Engineer: The target is a universal stress protein from Desulfobulbus: MLNIRHILVPIDLREHSQTLAEVALAVANQLGAEKTTFLHALPHLPDLNDYLPDTLARLEAEFRTEGKGKMAAFLDLLKDQAANIDGVVVDGEATEAILAYAREHRVDLIVIATHGAKGIEKILLGSVADRVIKGAPCPTLVFNPFSGTRGYEVCKPLNACIQAV

The starting design is a 65-residue minibinder: QNFDENKLELYRKDGFVFLVIKTPEGVDLILIAGPDDGDEKVEAAERLVRLWEELAAAYRAAKAQ

Predicted structure:
């Protein structure tokens, strides 16, 4: 019996984030989840302090301010769709930040989007989604925004993705 | 140290994007993004290059009076 209480939804706050959020909230409603957390990892650059003193810290502060503003606006668009949502903006490499959050907060399900290819090619996972699927401490639902008719799969940490057909 | 002498640019080849750091001592390349990465890392690196150009110019002006 699945007991999904807390859903984590990594987002890049770009054009597909709203569609992903709507899918995640629909899943949360069907599963009776208590909480949905939207997570945005700030842009992460290599440590360059040996070359560029003060520059990374200033840029990171700008990224944080912008990310928090975008998250607040994003959550405002969702406020009428669900009661138990929040958003977090985190530092660090995206895959590591997502997995650390999921472990630390005992997340029961991750809902994540792919970057798919068009045409006859297989759906390609983005590097972040692929690494999250492989390392997640819980099931992962993968949403493909480019499929047109079916945009998500259910993936377990130790198993291949299962499409809902 | 003379960090204001360091120059940054981006180099793109075969879907890879590198940050090129030119120092008085040589040139270093740092991988930013591969072909399967989204645009976010490249956009962040572009902003870094522009911000450094501004800060380096300010450092040079301060040293000259």
């Amino acid at each position: 019996m699945l007991n999904i209480r807390h859903i984590l939804v990594p987002i890049d706050l770009r054009e597909h984030s709203q569609t992903l959020a709507e899918v995640a909230l629909a899943v949360a409603n069907q599963l009776g989840a208590e909480k949905t957390t939207f997570l945005h990892a700030l842009p992460h650059l290599p440590d360059l302090n040996d070359y560029l003193p003060d520059t990374l810290a200033r840029l990171e502060a700008e990224f944080r301010t912008e990310g928090k503003g975008k998250m607040a606006a994003f959550l405002d668009l969702l406020k009428d769709q669900a009661a138990n949502i929040d958003g977090v903006v985190v530092d660090g490499e995206a895959t590591e930040a997502i997995l650390a959050y999921a472990r630390e907060h005992r997340v029961d399900l991750i809902v994540i989007a792919t970057h798919g290819a068009k045409g006859i090619e297989k759906i390609l996972l983005g590097s972040v989604a692929d690494r999250v699927i492989k390392g997640a401490p819980c099931p992962t639902l993968v949403f493909n925004p480019f499929s047109g008719t079916r945009g998500y799969e259910v993936c377990k940490p130790l198993n291949a993705c299962i499409q809902a057909v | 140290q003379n960090f204001d002498e360091n120059k940054l640019e981006l180099y793109r080849k075969d879907g890879f994007v590198f940050l090129v750091i030119k120092t008085p001592e040589g040139v270093d390349l740092i991988l930013i993004a591969g072909p399967d990465d989204g645009d976010e890392k490249v956009e962040a690196a572009e902003r870094l290059v522009r911000l450094w150009e501004e800060l380096a110019a300010a450092y040079r002006a301060a040293k000259a009076q």

Where do they meet?

Analyst: The binder's strands and helix meet the target's loop from Pro43 to Leu52 and the following helix, with target Arg14 and Ser127 nearby. All structures and binding effects here come from computer prediction, not laboratory measurement.

Engineer: Take threonine in place of Ile30 and glycine in place of Leu48. Binder Ile30 rests on target Pro46, and binder Leu48 on target Leu45, Leu52, Thr55 and Leu59. Is predicted binding stronger or weaker?

Analyst: Far weaker, with no reliable placement of the binder. Glycine probably leaves a hydrophobic cavity and loosens the helix, though the more polar threonine may share the blame.

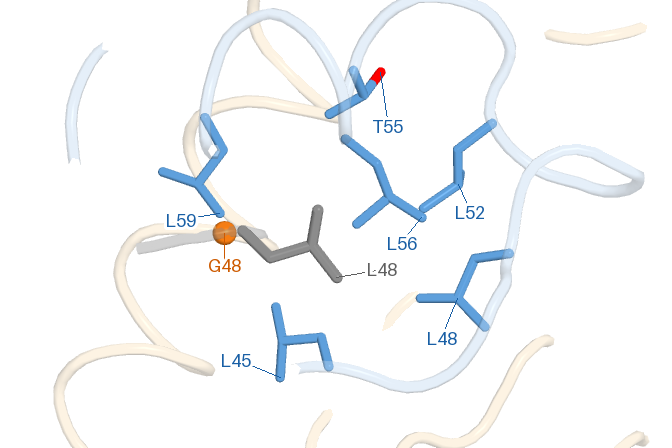
Glycine in place of binder Leu48, overlaid on the earlier pose near target Leu45, Leu52 and Leu59, with the old side chain gray, the new orange and target residues blue. Only one of the repeated predictions is pictured each time, with dashes for its possible hydrogen bonds; the description keeps to bonds found in a majority of the models.

Engineer: Next come tyrosine in place of both Phe3 and Asp4, serine in place of Gly34 and asparagine in place of Lys41. Phe3 lies against target Tyr51 and Pro53, Lys41 grazes target Leu45, and the others make no lasting contact. True or false: predicted binding strengthens.

Analyst: True, and this becomes the working design. Tyr3 keeps the ring's contacts, while Tyr4 and Ser34 stay uninvolved. Asn41 hydrogen-bonds to the backbone of target His44, and binder Glu40 pairs with target Arg14. These polar links may help, but no replacement can be credited alone.

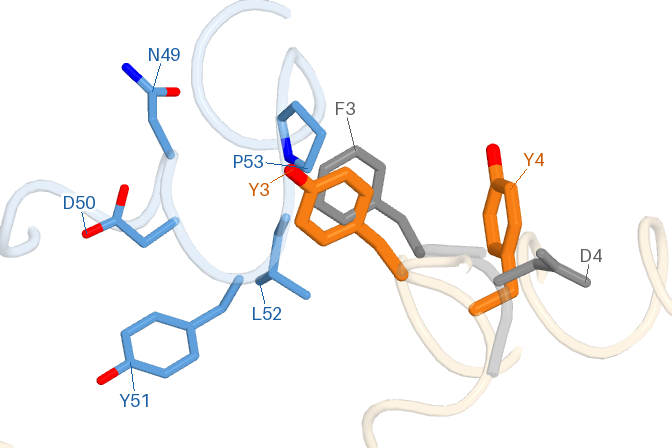
Tyrosines in place of binder Phe3 and Asp4, with target Asp50, Tyr51 and Pro53.

Engineer: Does methionine in place of Leu31, a strand residue with no regular target contact, improve predicted binding?

Analyst: No, it's roughly neutral, so Leu31 stays. Methionine doesn't engage the target either, which probably explains it, although binder Glu40 loses its salt bridge to target Arg14.

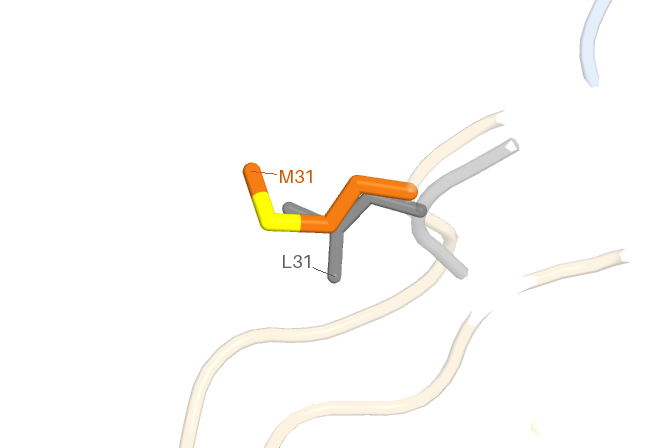
Methionine in place of binder Leu31, with no target residue near enough to draw.

Engineer: Binder Leu55, on the helix, only brushes target Thr55 and Arg58. Does aspartate in place of Leu55 leave predicted affinity unchanged?

Analyst: No, it increases, and Asp55 joins the working design. It hydrogen-bonds to target Thr55 and forms a salt bridge with target Arg58, while binder Ile30 gains contact with target Leu48 and Tyr51. A carboxylate likely suits this polar edge better than a loosely packed leucine.

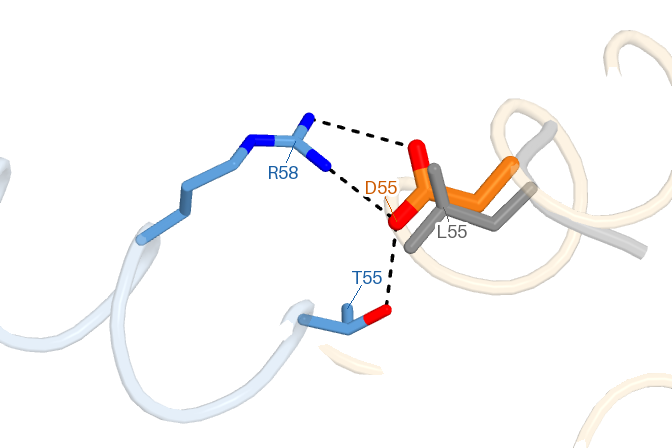
Aspartate in place of binder Leu55, with target Thr55 and Arg58.

Engineer: Consider aspartate in place of Glu40 and leucine in place of Glu43. Glu40 now skims target Arg14, His40 and Pro43, and Glu43 is salt-bridged to that arginine. Would you expect a stronger or weaker binder?

Analyst: Neither; the prediction is comparable, and neither replacement is kept. Leu43 hardly reaches target Arg14, but Asp40 takes over the salt bridge, so the exchange may simply balance.

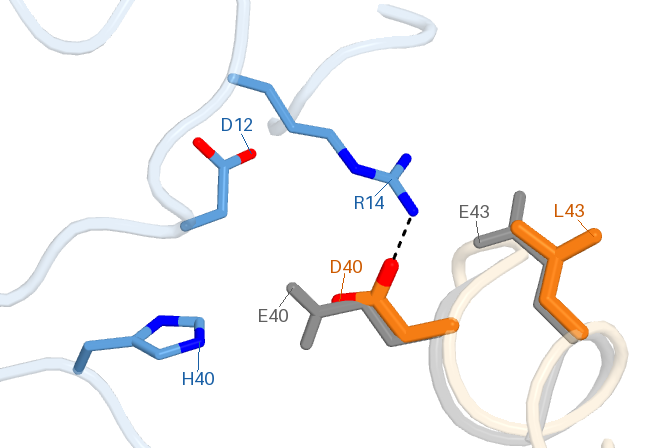
Aspartate in place of binder Glu40 and leucine in place of Glu43, with target Asp12, Arg14 and His40.

Engineer: Now histidine in place of Asp28 and phenylalanine in place of Leu51. Asp28 touches and hydrogen-bonds to target Tyr51; binder Leu51 sits against target Thr55, Arg58 and Leu59. True or false: modelled binding improves.

Analyst: False; it weakens, and both are dropped. His28 preserves the Tyr51 contacts, while Phe51 trades target Thr55 for Glu62. Binder Ile30 also loses target Leu48 and Tyr51. The bulkier ring may shift the fit, but histidine's part can't be separated.

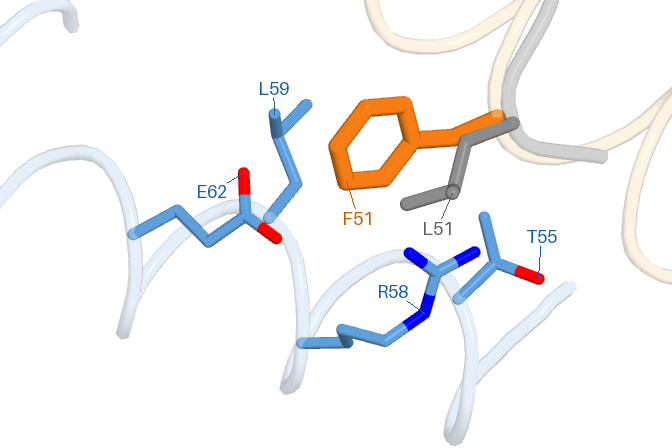
Phenylalanine in place of binder Leu51, with target Thr55, Arg58, Leu59 and Glu62.

Engineer: Tyr3 lies on target Tyr51 and Pro53, and Glu40 sits loosely by target Arg14. Does histidine in place of Tyr3, with aspartate in place of Glu40, improve computed binding?

Analyst: No, it's about level, so the working design stands. His3 holds the same contacts and hydrogen-bonds to the backbone of target Asp50, and Asp40 pairs with target Arg14. Extra polar bonds may gain little when water competes for them.

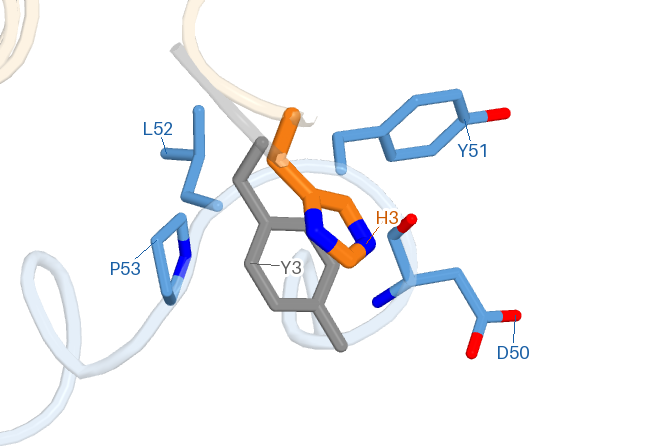
Histidine in place of binder Tyr3, with target Asp50, Tyr51 and Pro53.

Engineer: Take tyrosine in place of Leu8 and Asp55, leucine in place of Ala44 and valine in place of Arg47. On the target, Leu8 touches Leu52, Asp55 binds Thr55 and Arg58, and Ala44 meets Leu45 and Phe63. Binder Arg47 lies across target Leu59 and Phe63, pairing with Glu62 and Glu66. Is predicted affinity intact?

Analyst: No, it drops sharply, and no dependable pose emerges. Removing charge pairs while adding bulk plausibly spoils the fit, but the individual effects are unknown. None is kept.

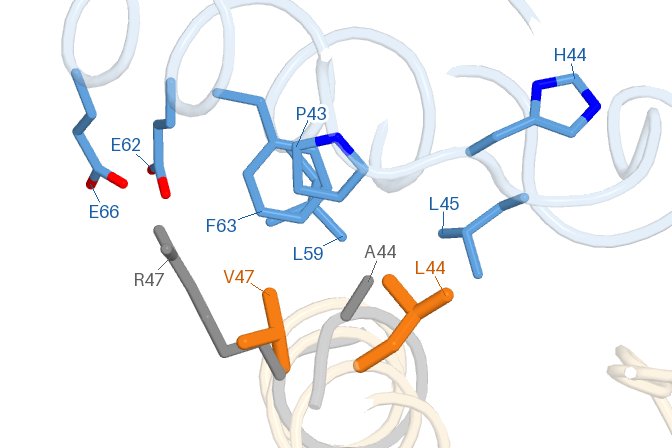
Valine in place of binder Arg47 and leucine in place of Ala44, overlaid on the earlier pose near target Leu45, Glu62, Phe63 and Glu66.

Engineer: In the working design, Asn41 only lightly touches target His44 and Leu45. With aspartate in place of Asn41, is predicted binding stronger or weaker?

Analyst: Much the same, so Asn41 remains. Aspartate is similar in size and touches those residues just as lightly, apparently finding no partner for its charge.

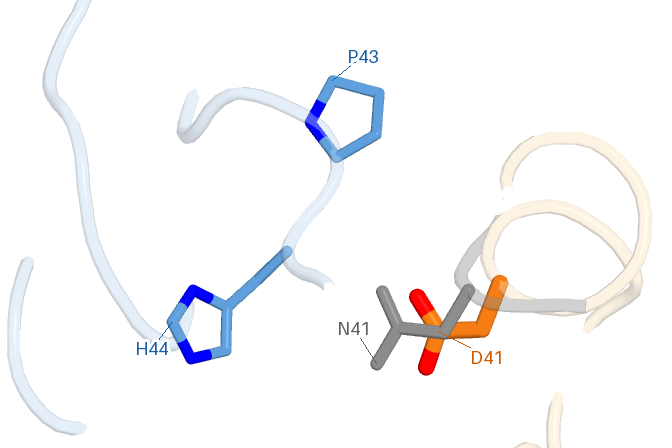
Aspartate in place of binder Asn41, with target Pro43 and His44.

Engineer: Leu8, on the first strand, nestles against target Leu52. True or false: glutamine in place of Leu8 strengthens predicted binding.

Analyst: False; it gets weaker, so Leu8 stays. Gln8 holds no steady contact. Binder Asn6 and Thr23 lose target Tyr51, and binder Trp52 loses target Thr55, although binder Asp39 gains target Lys118. A polar amide probably can't cover Leu52 well, loosening the neighbouring contacts too.

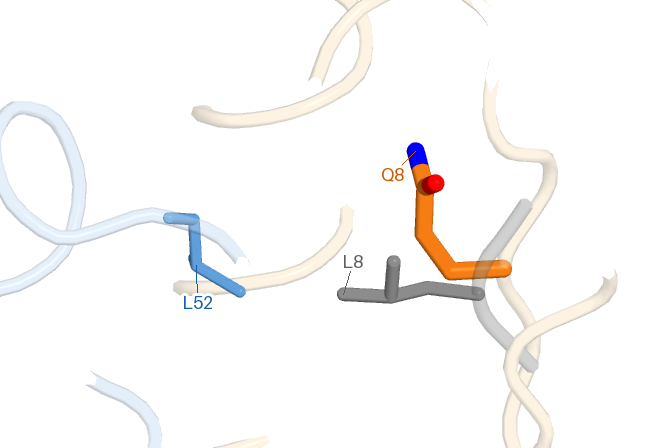
Glutamine in place of binder Leu8, with target Leu52.

Engineer: Try leucine in place of Tyr3, Glu43 and Ala44, plus arginine in place of Glu40. On the target, Tyr3 covers Tyr51 and Pro53, Glu43 pairs with Arg14, Glu40 brushes it, and Ala44 meets Leu45 and Phe63. Does modelled binding improve?

Analyst: No, it worsens, and all are discarded. Leu3 loses target Tyr51, Leu43 gives up the salt bridge to binder Asp39, and Arg40 bonds to the backbone of target Ala41. Leu44 reaches further, to target Pro43, His44 and Leu59, yet binder Ile32 loses target Pro46. Leucine may be wedging the surfaces apart, though the other replacements could contribute.

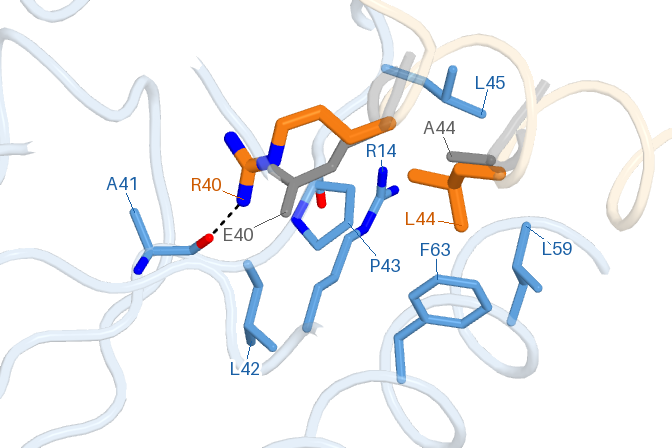
Leucine in place of binder Ala44 and arginine in place of Glu40, with target Arg14, Ala41, Leu45 and Phe63.

Engineer: Ile21, on the second strand, touches target Tyr51. Does alanine in place of Ile21 leave predicted affinity intact?

Analyst: Yes, though with no gain it isn't adopted. Ala21 still touches target Tyr51, and binder Leu48 picks up target Leu56. Other binder residues surround the tyrosine, which may make the extra bulk dispensable.

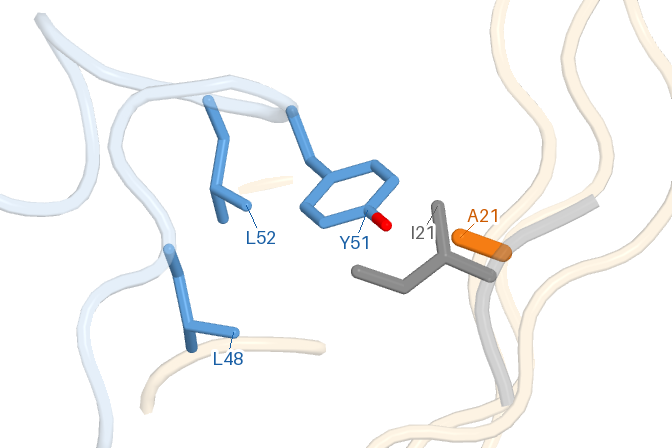
Alanine in place of binder Ile21, with target Leu48, Tyr51 and Leu52.

Engineer: What about threonine in place of Glu43, the partner of target Arg14? Stronger or weaker in the prediction?

Analyst: Neither, and Glu43 stays. Thr43 has no persistent target contact, but binder Asp39 pairs with Arg14 instead. The arginine seems able to use whichever acid is nearby.

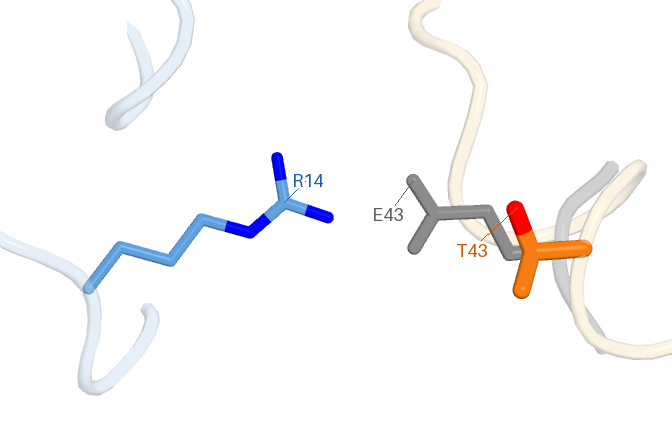
Threonine in place of binder Glu43, with target Arg14.

Engineer: Now methionine in place of Tyr3, glutamate in place of Ile21, asparagine in place of Asp37 and histidine in place of Ala44. On the target, Tyr3 and Ile21 touch Tyr51, Asp37 hydrogen-bonds to Ser127, and Ala44 faces Leu45 and Phe63. True or false: computed binding strengthens.

Analyst: False; it is much weaker, with no trustworthy docking, so nothing carries forward. Burying a charge at binder position 21 or crowding position 44 could each be costly, but neither is tested alone.

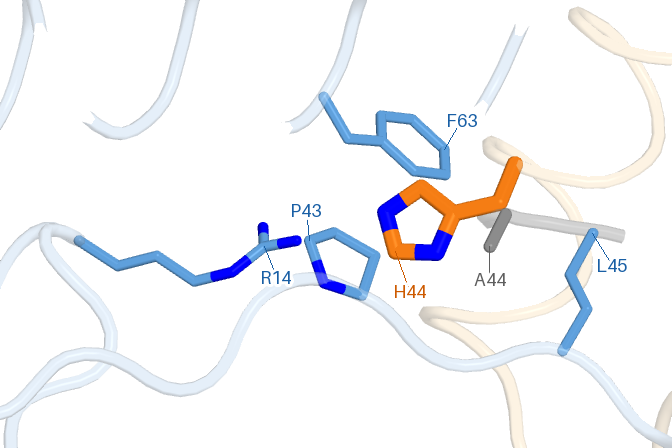
Histidine in place of binder Ala44, with target Arg14, Pro43, Leu45 and Phe63.

Engineer: Binder Glu43 pairs with target Arg14, and binder Trp52 rests on target Leu52 and Thr55. Does methionine in place of Glu43, with histidine in place of Trp52, improve predicted binding?

Analyst: Yes, and both enter the working design. Met43 just grazes target Arg14, which pairs with binder Asp39, and His52 keeps only target Leu52. The contacts don't explain the gain, and either replacement could be responsible.

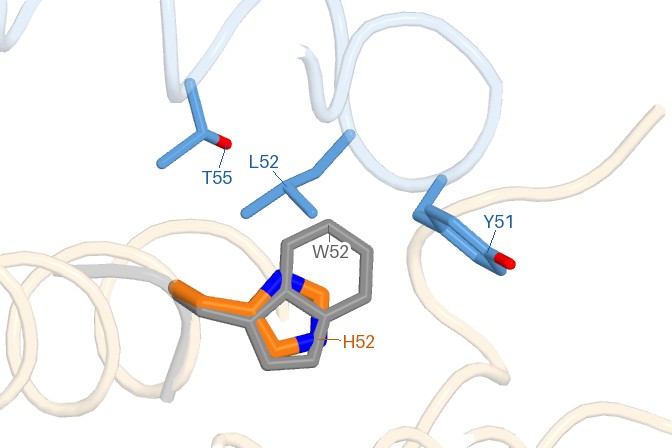
Histidine in place of binder Trp52, with target Tyr51, Leu52 and Thr55.

Engineer: Take phenylalanine in place of Tyr3, asparagine in place of Asp37, leucine in place of Glu40 and tryptophan in place of His52. On the target, Tyr3 touches Asp50, Tyr51 and Pro53, Asp37 bonds to Ser127, Glu40 sits near like-charged Asp12, and His52 meets Leu52. Does predicted affinity hold?

Analyst: No, it drops, so these are set aside. Phe3 and Asn37 retain their contacts, Leu40 lies against target Asp12 and Arg14, and Trp52 regains target Thr55, but binder Ile30 loses target Tyr51. The result fits a preference for histidine at binder position 52 without proving it.

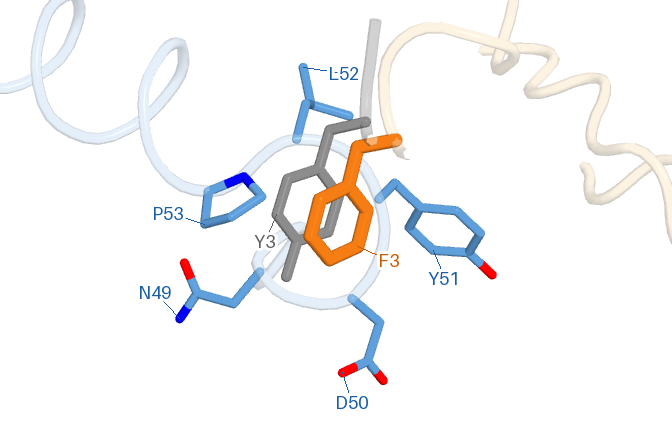
Phenylalanine in place of binder Tyr3, with target Asp50, Tyr51 and Pro53.

Engineer: Which design comes out best overall?

Analyst: The one carrying Tyr3, Tyr4, Ser34, Asn41, Met43, His52 and Asp55. It is predicted to bind far better than the start, with a confidently modelled interface: QNYYENKLELYRKDGFVFLVIKTPEGVDLILIASPDDGDENVMAAERLVRLHEEDAAAYRAAKAQ

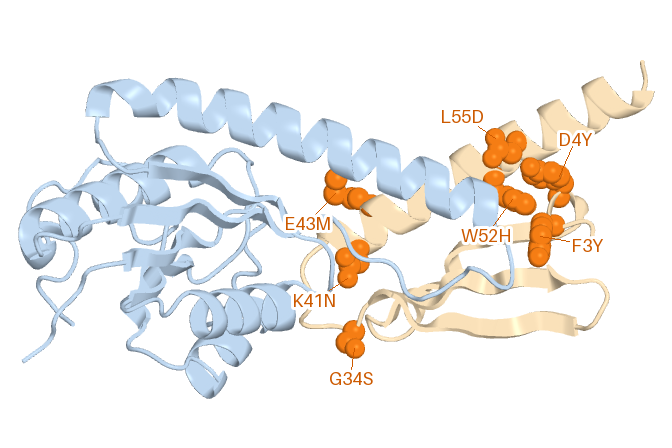
The final complex, with the target pale blue, the binder pale orange and side chains differing from the start as orange spheres.

Engineer: What does this target want from a binder?

Analyst: The predictions favor hydrophobic cover for its loop: binder Leu8 on target Leu52, binder Ile30 and Ile32 on target Pro46, and binder Leu48 among target Leu45, Leu52 and Leu59. Target Tyr51 is surrounded by a ring at binder position 3 and hydrogen bonds from binder Asn6 and Asp28.

Along the target's helix, they favor complementary charges. Binder Asp55 against target Thr55 and Arg58 is the clearest gain, and the best design retains binder Arg47 against target Glu62 and Glu66. Target Arg14 accepts an acid from binder position 39, 40 or 43.

They argue against a polar amide at binder position 8. Less certainly, because other replacements came along, they disfavor emptying position 48, enlarging Ala44 or Leu51, removing Arg47 and putting a charge at position 21.